# Mutating a minibinder against a Sphaerobacter XRE-family regulator

The target is an XRE-family transcriptional regulator from Sphaerobacter, possibly just one domain of it.

Target sequence: MGERGESYREAVGATIRGLRLTRGWSLRDLSQASGISVPYLSEIERGRKDPSGAVLAQLAEALDLSLGALLCEIGRAIDASYTPDGAMSARQELRAALEGLPEEDVAEVARFARYLRWRREQDSG

The starting 67-residue minibinder: MSKEKRELKKRILEIFRENREKLISVSDEDPQDVIDLFEAFLESDSEEDNDIGINFFTELIIKAALS

A model of the two together, with the target as the first chain:
């Protein structure tokens, strides 16, 4: 239970640290740009704090990103570490399986997917 | 901040100054980030920031003592 919350906070922290280091910035530099204290930034980067949306917006602005762009980077970090155990895993496996297939075979998979969607609409309808 | 916390903070600061290289070397953080955090801790008046600093550097001191 706490492991998944730690994974999310670790992804947020790693993303912020990576963006900061890519700019060659110290914690002091990011602190001055964001108005967030060095100790608090350190806690965020270490995955010890779950920053609010407002704090994330301040960080995005300091890093010259829209909040949406920052959230996308965080999402990419989460996906990179994701070990799927359900529906998302199945979608990833499908994507990987399709990657090397000829277009004709991809089209066949697409036709079957459309059939399944149609079938579900028939049952709910 | 309580008198007990001020005294603990003073002792942590003394230990770090006397063991700078050792404490930086056992940390998982980049050396410059540890230095930035120490300098911010030294100057901090915020109760939250002081608690963060006390926790971080106490853990670091314990880690060094066990290494």
């Amino acid at each position: 239970m706490g492991e998944r919350g730690e994974s999310y906070r670790e992804a947020v922290g790693a993303t912020i640290r990576g963006l900061r280091l890519t700019r060659g910035w110290s914690l002091r530099d990011l602190s001055q740009a964001s108005g967030i204290s060095v100790p608090y930034l350190s806690e965020i980067e270490r995955g010890r704090k779950d920053p609010s949306g407002a704090v994330l917006a301040q960080l995005a602005e300091a890093l010259d990103l829209s909040l949406g762009a920052l959230l996308c980077e965080i999402g990419r970090a989460i996906d990179a570490s994701y070990t799927p155990d359900g529906a998302m895993s199945a979608r990833q496996e499908l994507r990987a399986a399709l990657e090397g297939l000829p277009e004709e075979d991809v089209a066949e998979v697409a036709r079957f997917a459309r059939y399944l969607r149609w079938r579900r609409e028939q049952d709910s309808g | 901040m309580s008198k007990e916390k001020r005294e603990l903070k003073k002792r942590i600061l003394e230990i770090f100054r006397e063991n700078r290289e050792k404490l930086i070397s056992v940390s998982d953080e980049d050396p410059q980030d540890v230095i930035d955090l120490f300098e911010a801790f030294l100057e901090s008046d915020s109760e939250e920031d002081n608690d963060i600093g006390i926790n971080f550097f106490t853990e670091l001191i314990i880690k060094a003592a066990l290494s």

The site on the target is mostly helical. It includes a nonpolar patch at Val38, Pro39 and Tyr40, along with many charged residues, among them Arg17, Arg20, Arg28, Glu43, Arg46, Arg48 and Lys49. All structures here are computed, so every effect on binding is a prediction rather than a measurement.

1. E47D shortens Glu47 in the binder's third helix, which has no stable contact with the target. When you make this mutation, predicted affinity rises. Asp47 makes no lasting contact either, although binder Asp36 gains a salt bridge to target Arg28, so any benefit is presumably indirect. This mutant becomes the parent sequence.

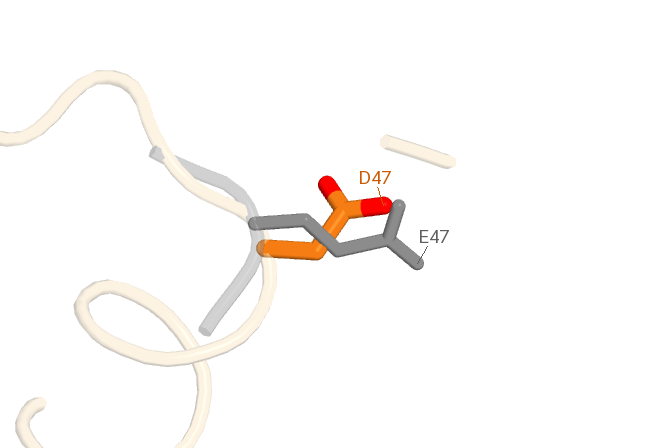
E47D, with the old side chain gray and the new one orange; target residues, otherwise blue, are too distant to be drawn. Throughout, dashed lines are the polar contacts of just the one model drawn; the description keeps to bonds found in a majority of the models.

2. E29I replaces a binder loop glutamate that forms a salt bridge with target Arg17 and rests against Arg46. The models mark this as probably a much worse binder. Ile29 keeps neither contact, which suggests that these arginines need an acidic partner.

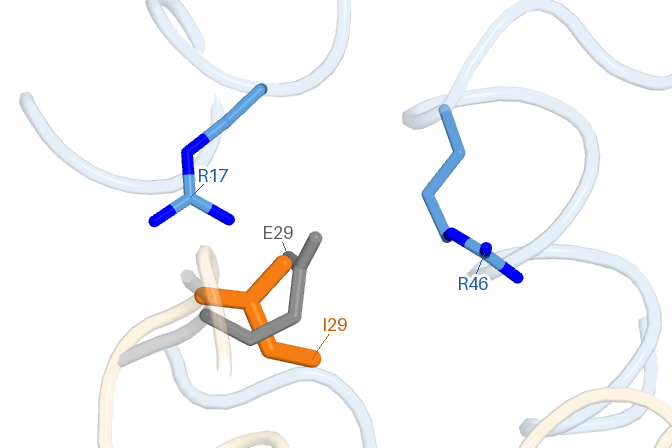
E29I with target Arg17 and Arg46.

3. D36Y changes Asp36 in the binder's second helix, which hydrogen-bonds to the backbone of target Leu27 and Arg28 and pairs with the latter's charge. The predicted verdict is a severely impaired binder. Tyr36 lies against target Ser26 and Arg28 and hydrogen-bonds to the arginine, while several other contacts shift. These gains apparently cannot replace the aspartate's grip on the backbone.

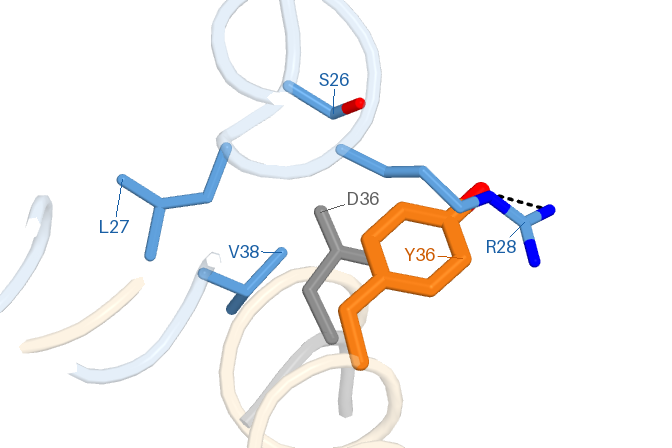
D36Y with target Ser26, Leu27, Arg28 and Val38.

4. E39W puts tryptophan in place of the second helix's Glu39, the salt-bridge partner of target Arg28. With this mutation present, the binder's hold is expected to loosen sharply. An aromatic ring can stack on arginine, but Trp39 finds no stable contact, so the charge pair seems lost for nothing in return.

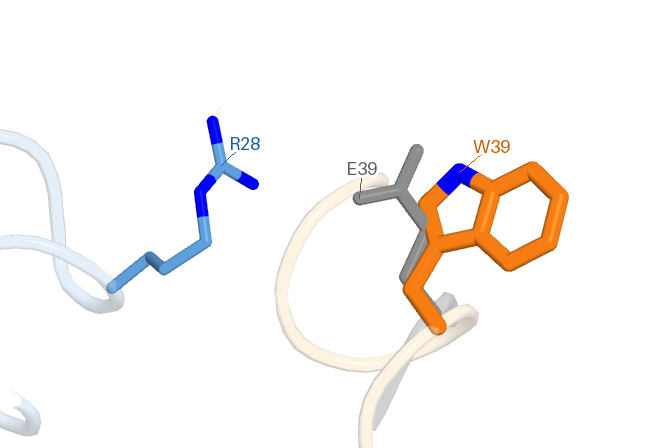
E39W with target Arg28.

5. D49S alters Asp49 in the binder's third helix, which hydrogen-bonds to target Ser37 and touches Pro39. When you put serine here, predicted affinity falls steeply. The binder can no longer be placed reliably, so its new contacts are unknown. Serine may lack the reach or charge that the hydrogen bond needs.

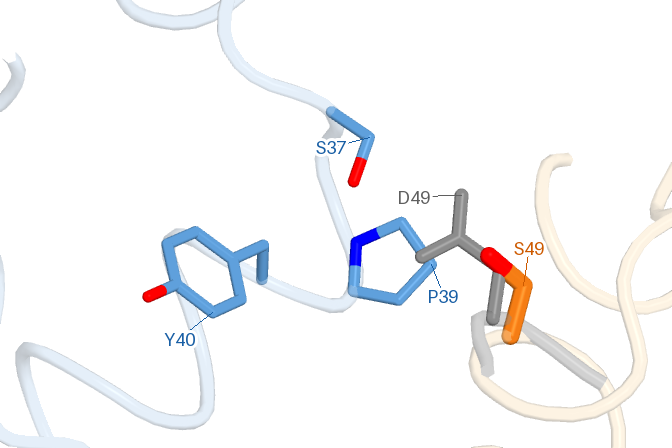
D49S with target Ser37, Pro39 and Tyr40.

6. D36F swaps phenylalanine for the binder aspartate that engages the backbone of target Leu27 and Arg28. This reads as a far worse binder in the models. No trustworthy arrangement of the complex emerges, plausibly because the ring adds bulk and cannot make the aspartate's hydrogen bonds.

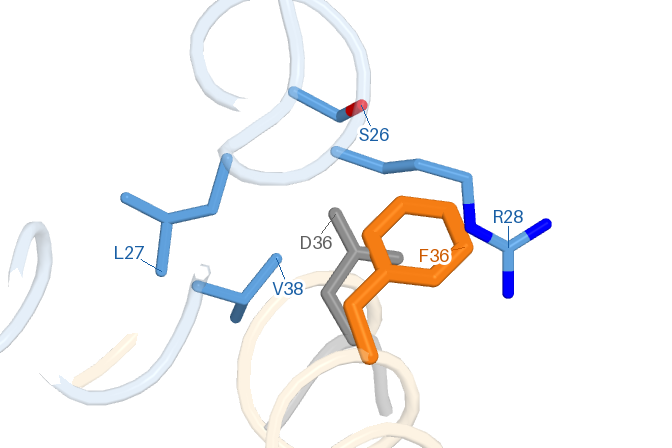
D36F with target Ser26, Leu27, Arg28 and Val38.

7. D36V gives the same binder position, facing target Leu27 and Arg28, a small branched side chain. The computed verdict is an impaired binder. Val36 nestles against target Leu27, Arg28 and Val38 without the polar bonds. It costs less than either ring, perhaps because it fits more easily, but nonpolar contact seems a poor substitute here.

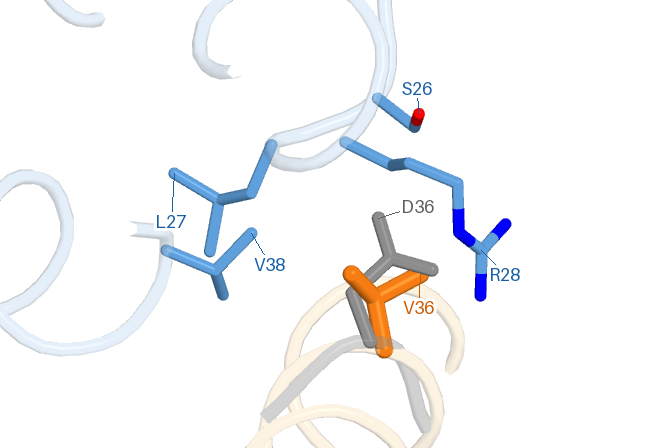
D36V with target Ser26, Leu27, Arg28 and Val38.

8. I52V trims a carbon from Ile52, which sits in the binder's third helix against target Pro39 and Glu43. With valine in place, the hold is predicted to loosen. Val52 keeps both neighbors, but binder Asp36 loses its salt bridge and binder Glu48 leaves target Tyr40. The smaller side chain probably fills the space less well.

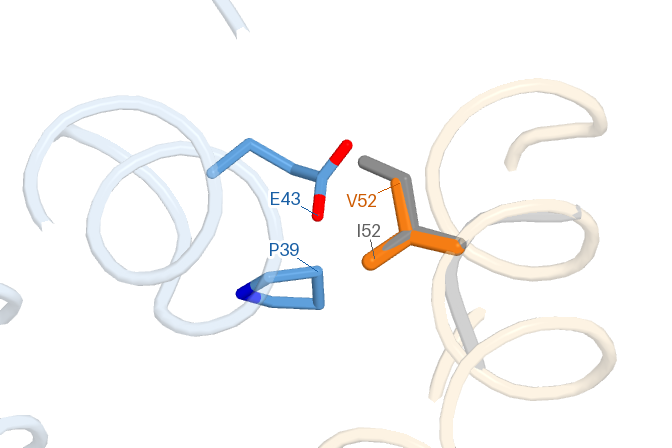
I52V with target Pro39 and Glu43, the old binder overlaid on the new pose.

9. E39F exchanges binder Glu39, paired with target Arg28, for phenylalanine. When you introduce it, modeled affinity drops a long way. Like tryptophan, Phe39 never settles against the target, strengthening the case that the charge is what counts.

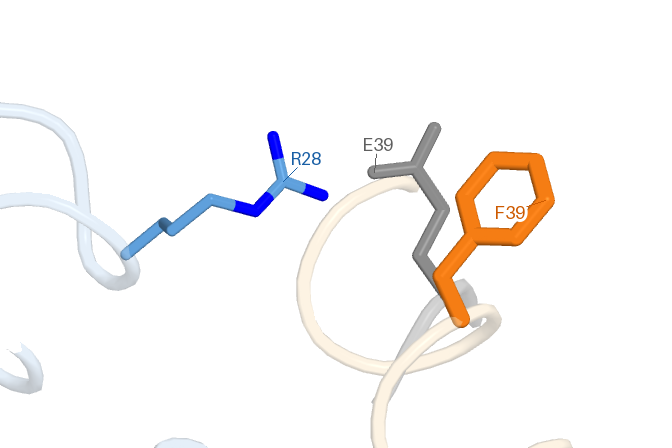
E39F with target Arg28.

10. I52Y places a large ring where binder Ile52 meets target Pro39 and Glu43. The prediction is for a much poorer binder. Tyr52 also reaches target Tyr40 and Lys49, but binder Glu48 loses contact with both, and the Asp36 salt bridge disappears. The ring may win its extra contacts by crowding out a neighbor.

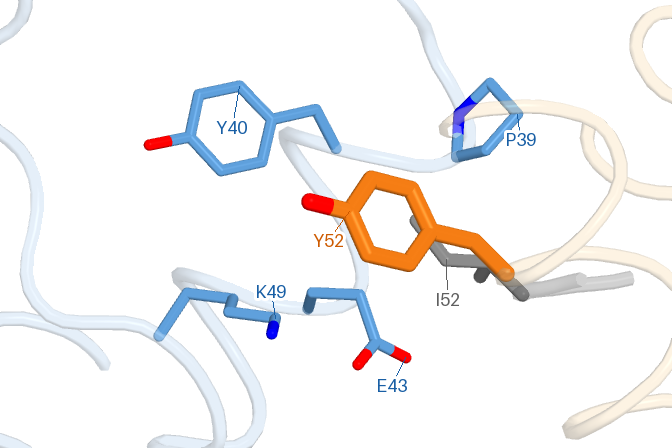
I52Y with target Pro39, Tyr40, Glu43 and Lys49.

11. E18K reverses the charge of Glu18 in the binder's first helix, which has no lasting contact with the target. The predicted verdict is an improved binder. Lys18 also stays off the target, and binder Asp36 loses its salt bridge to target Arg28, so the contacts do not explain the gain. E18K joins E47D in the parent sequence.

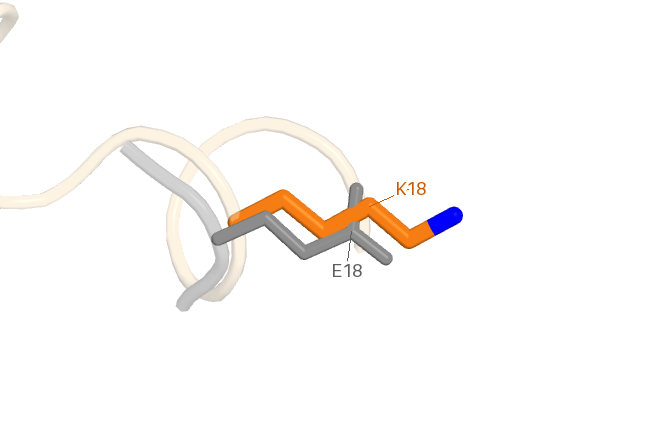
E18K, with no target residue near enough to draw.

12. I52T makes binder Ile52, now touching target Pro39, Tyr40 and Glu43, smaller and more polar. Once threonine is there, the hold is expected to weaken greatly. Thr52 retains Pro39 and Glu43, but both it and binder Glu48 lose Tyr40. Together with valine and tyrosine, this points to a need for a nonpolar side chain of isoleucine's size.

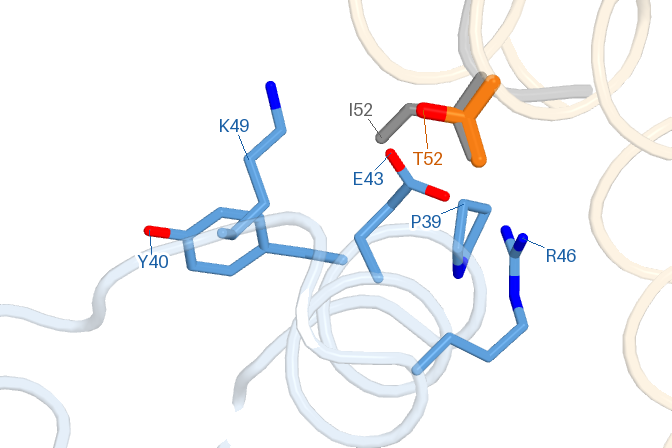
I52T with target Pro39, Tyr40, Glu43, Arg46 and Lys49.

13. F56D substitutes an acid for Phe56, a ring in the binder's third helix that lies against target Arg46. When you make the swap, predicted affinity falls. Asp56 forms salt bridges with target Arg46 and Arg48 but sits near the negative Glu43, and binder Glu29 slips off Arg46. Repulsion and lost packing may outweigh the new charge pairs, including those gained at target Arg17.

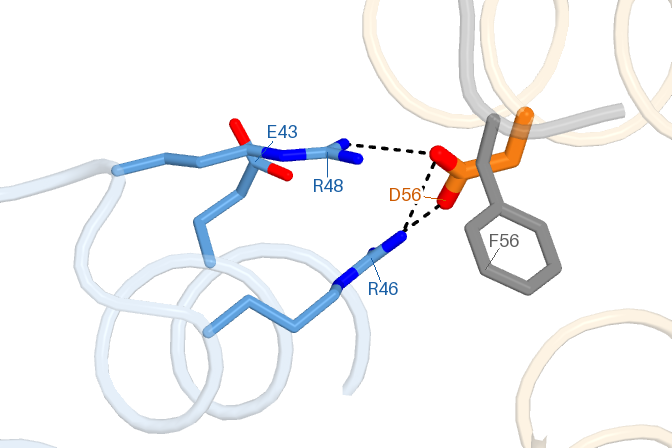
F56D with target Glu43, Arg46 and Arg48.

14. A40L enlarges Ala40, where the binder's second helix meets target Val38 and Pro39. The models flag this as probably a far weaker binder. They find no dependable placement for it, suggesting that leucine needs more room than this spot offers.

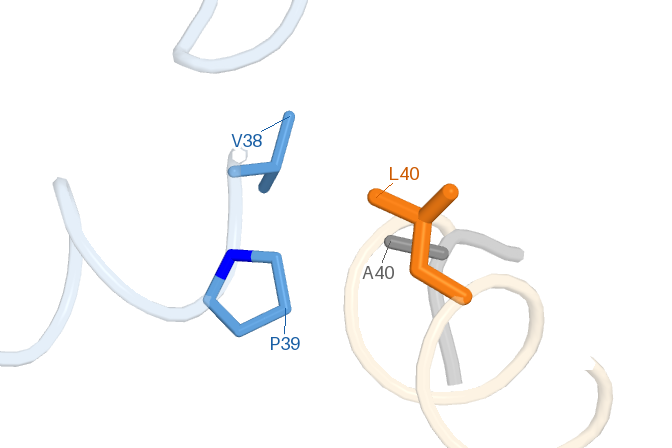
A40L with target Val38 and Pro39.

15. E48R flips the charge of Glu48 in the binder's third helix, which touches target Tyr40 and forms a salt bridge with Lys49. The computed verdict is a roughly equivalent binder. Arg48 keeps Tyr40 and trades the salt bridge for a hydrogen bond to target Ser37, perhaps an even exchange. The mutation is not carried forward.

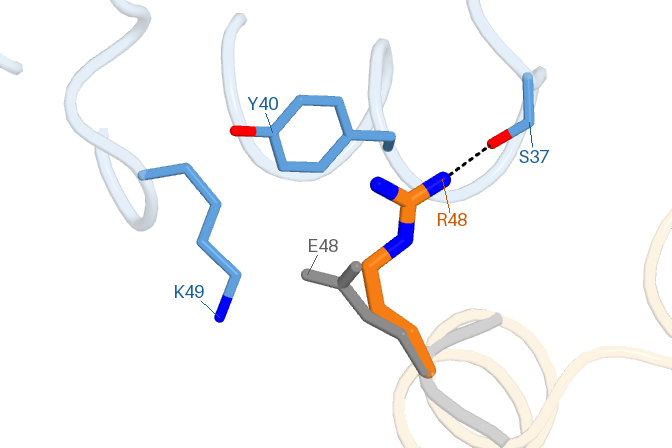
E48R with target Ser37, Tyr40 and Lys49.

16. A40P turns the binder alanine beside target Val38 and Pro39 into proline. With this change, the predicted hold slackens drastically. The modeled complex is too uncertain to read contacts from. Proline lacks the backbone hydrogen that helices rely on, and may distort the second helix just where it fits closely against the target.

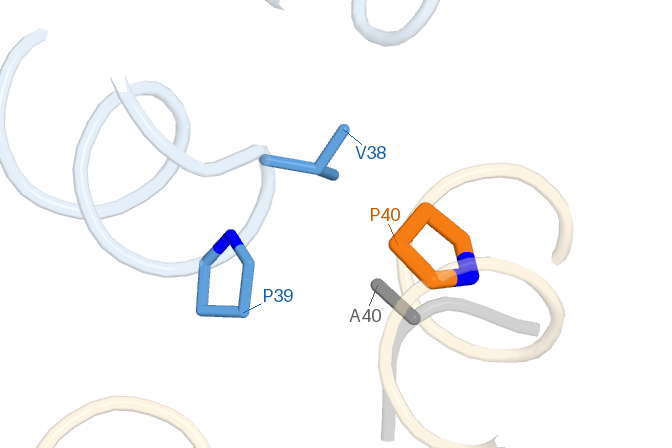
A40P with target Val38 and Pro39.

17. F56L replaces binder Phe56, the ring on target Arg46, with a smaller nonpolar side chain. When you put leucine in, computed affinity declines. Leu56 only grazes target Ser42 and Arg46, and binder Glu29 again leaves Arg46, though target Arg17 gains salt bridges. As with aspartate, losing the ring's broad face is a likely cause.

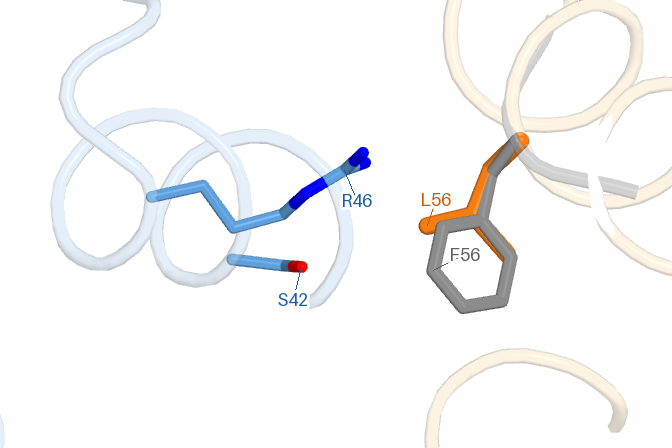
F56L with target Ser42 and Arg46.

The best design carries E18K and E47D, and is predicted to bind far better than the start, with a confidently modeled interface.

Final sequence: MSKEKRELKKRILEIFRKNREKLISVSDEDPQDVIDLFEAFLESDSDEDNDIGINFFTELIIKAALS

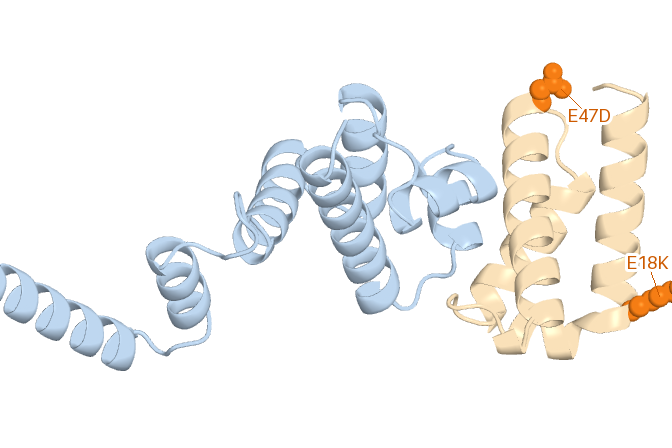
The final complex, with the target pale blue, the binder pale orange, and binder Lys18 and Asp47 as orange spheres.

So what does this target want? The predictions favor acidic binder residues at specific spots: Glu29 for target Arg17, Glu39 for Arg28, Asp36 for the backbone of Leu27 and Arg28, and Asp49 for Ser37. Binder Asp33 and Glu59 also pair with target Arg20 and Arg48, though no mutant tests them.

Over the target's nonpolar patch, the models favor a close fit, with a small Ala40 and a medium-sized Ile52 on the binder, alongside the untested Leu37. They also prefer the aromatic Phe56 against target Arg46. Binder position 48 accepts a long side chain of either charge, while Lys18 and Asp47 help for reasons the contacts leave open.

The predictions argue against trading the anchoring acids for nonpolar or aromatic residues, shortening Asp49 to serine, putting bulk or proline at position 40, resizing Ile52, or removing the ring at position 56, even when the replacement reaches more of the target.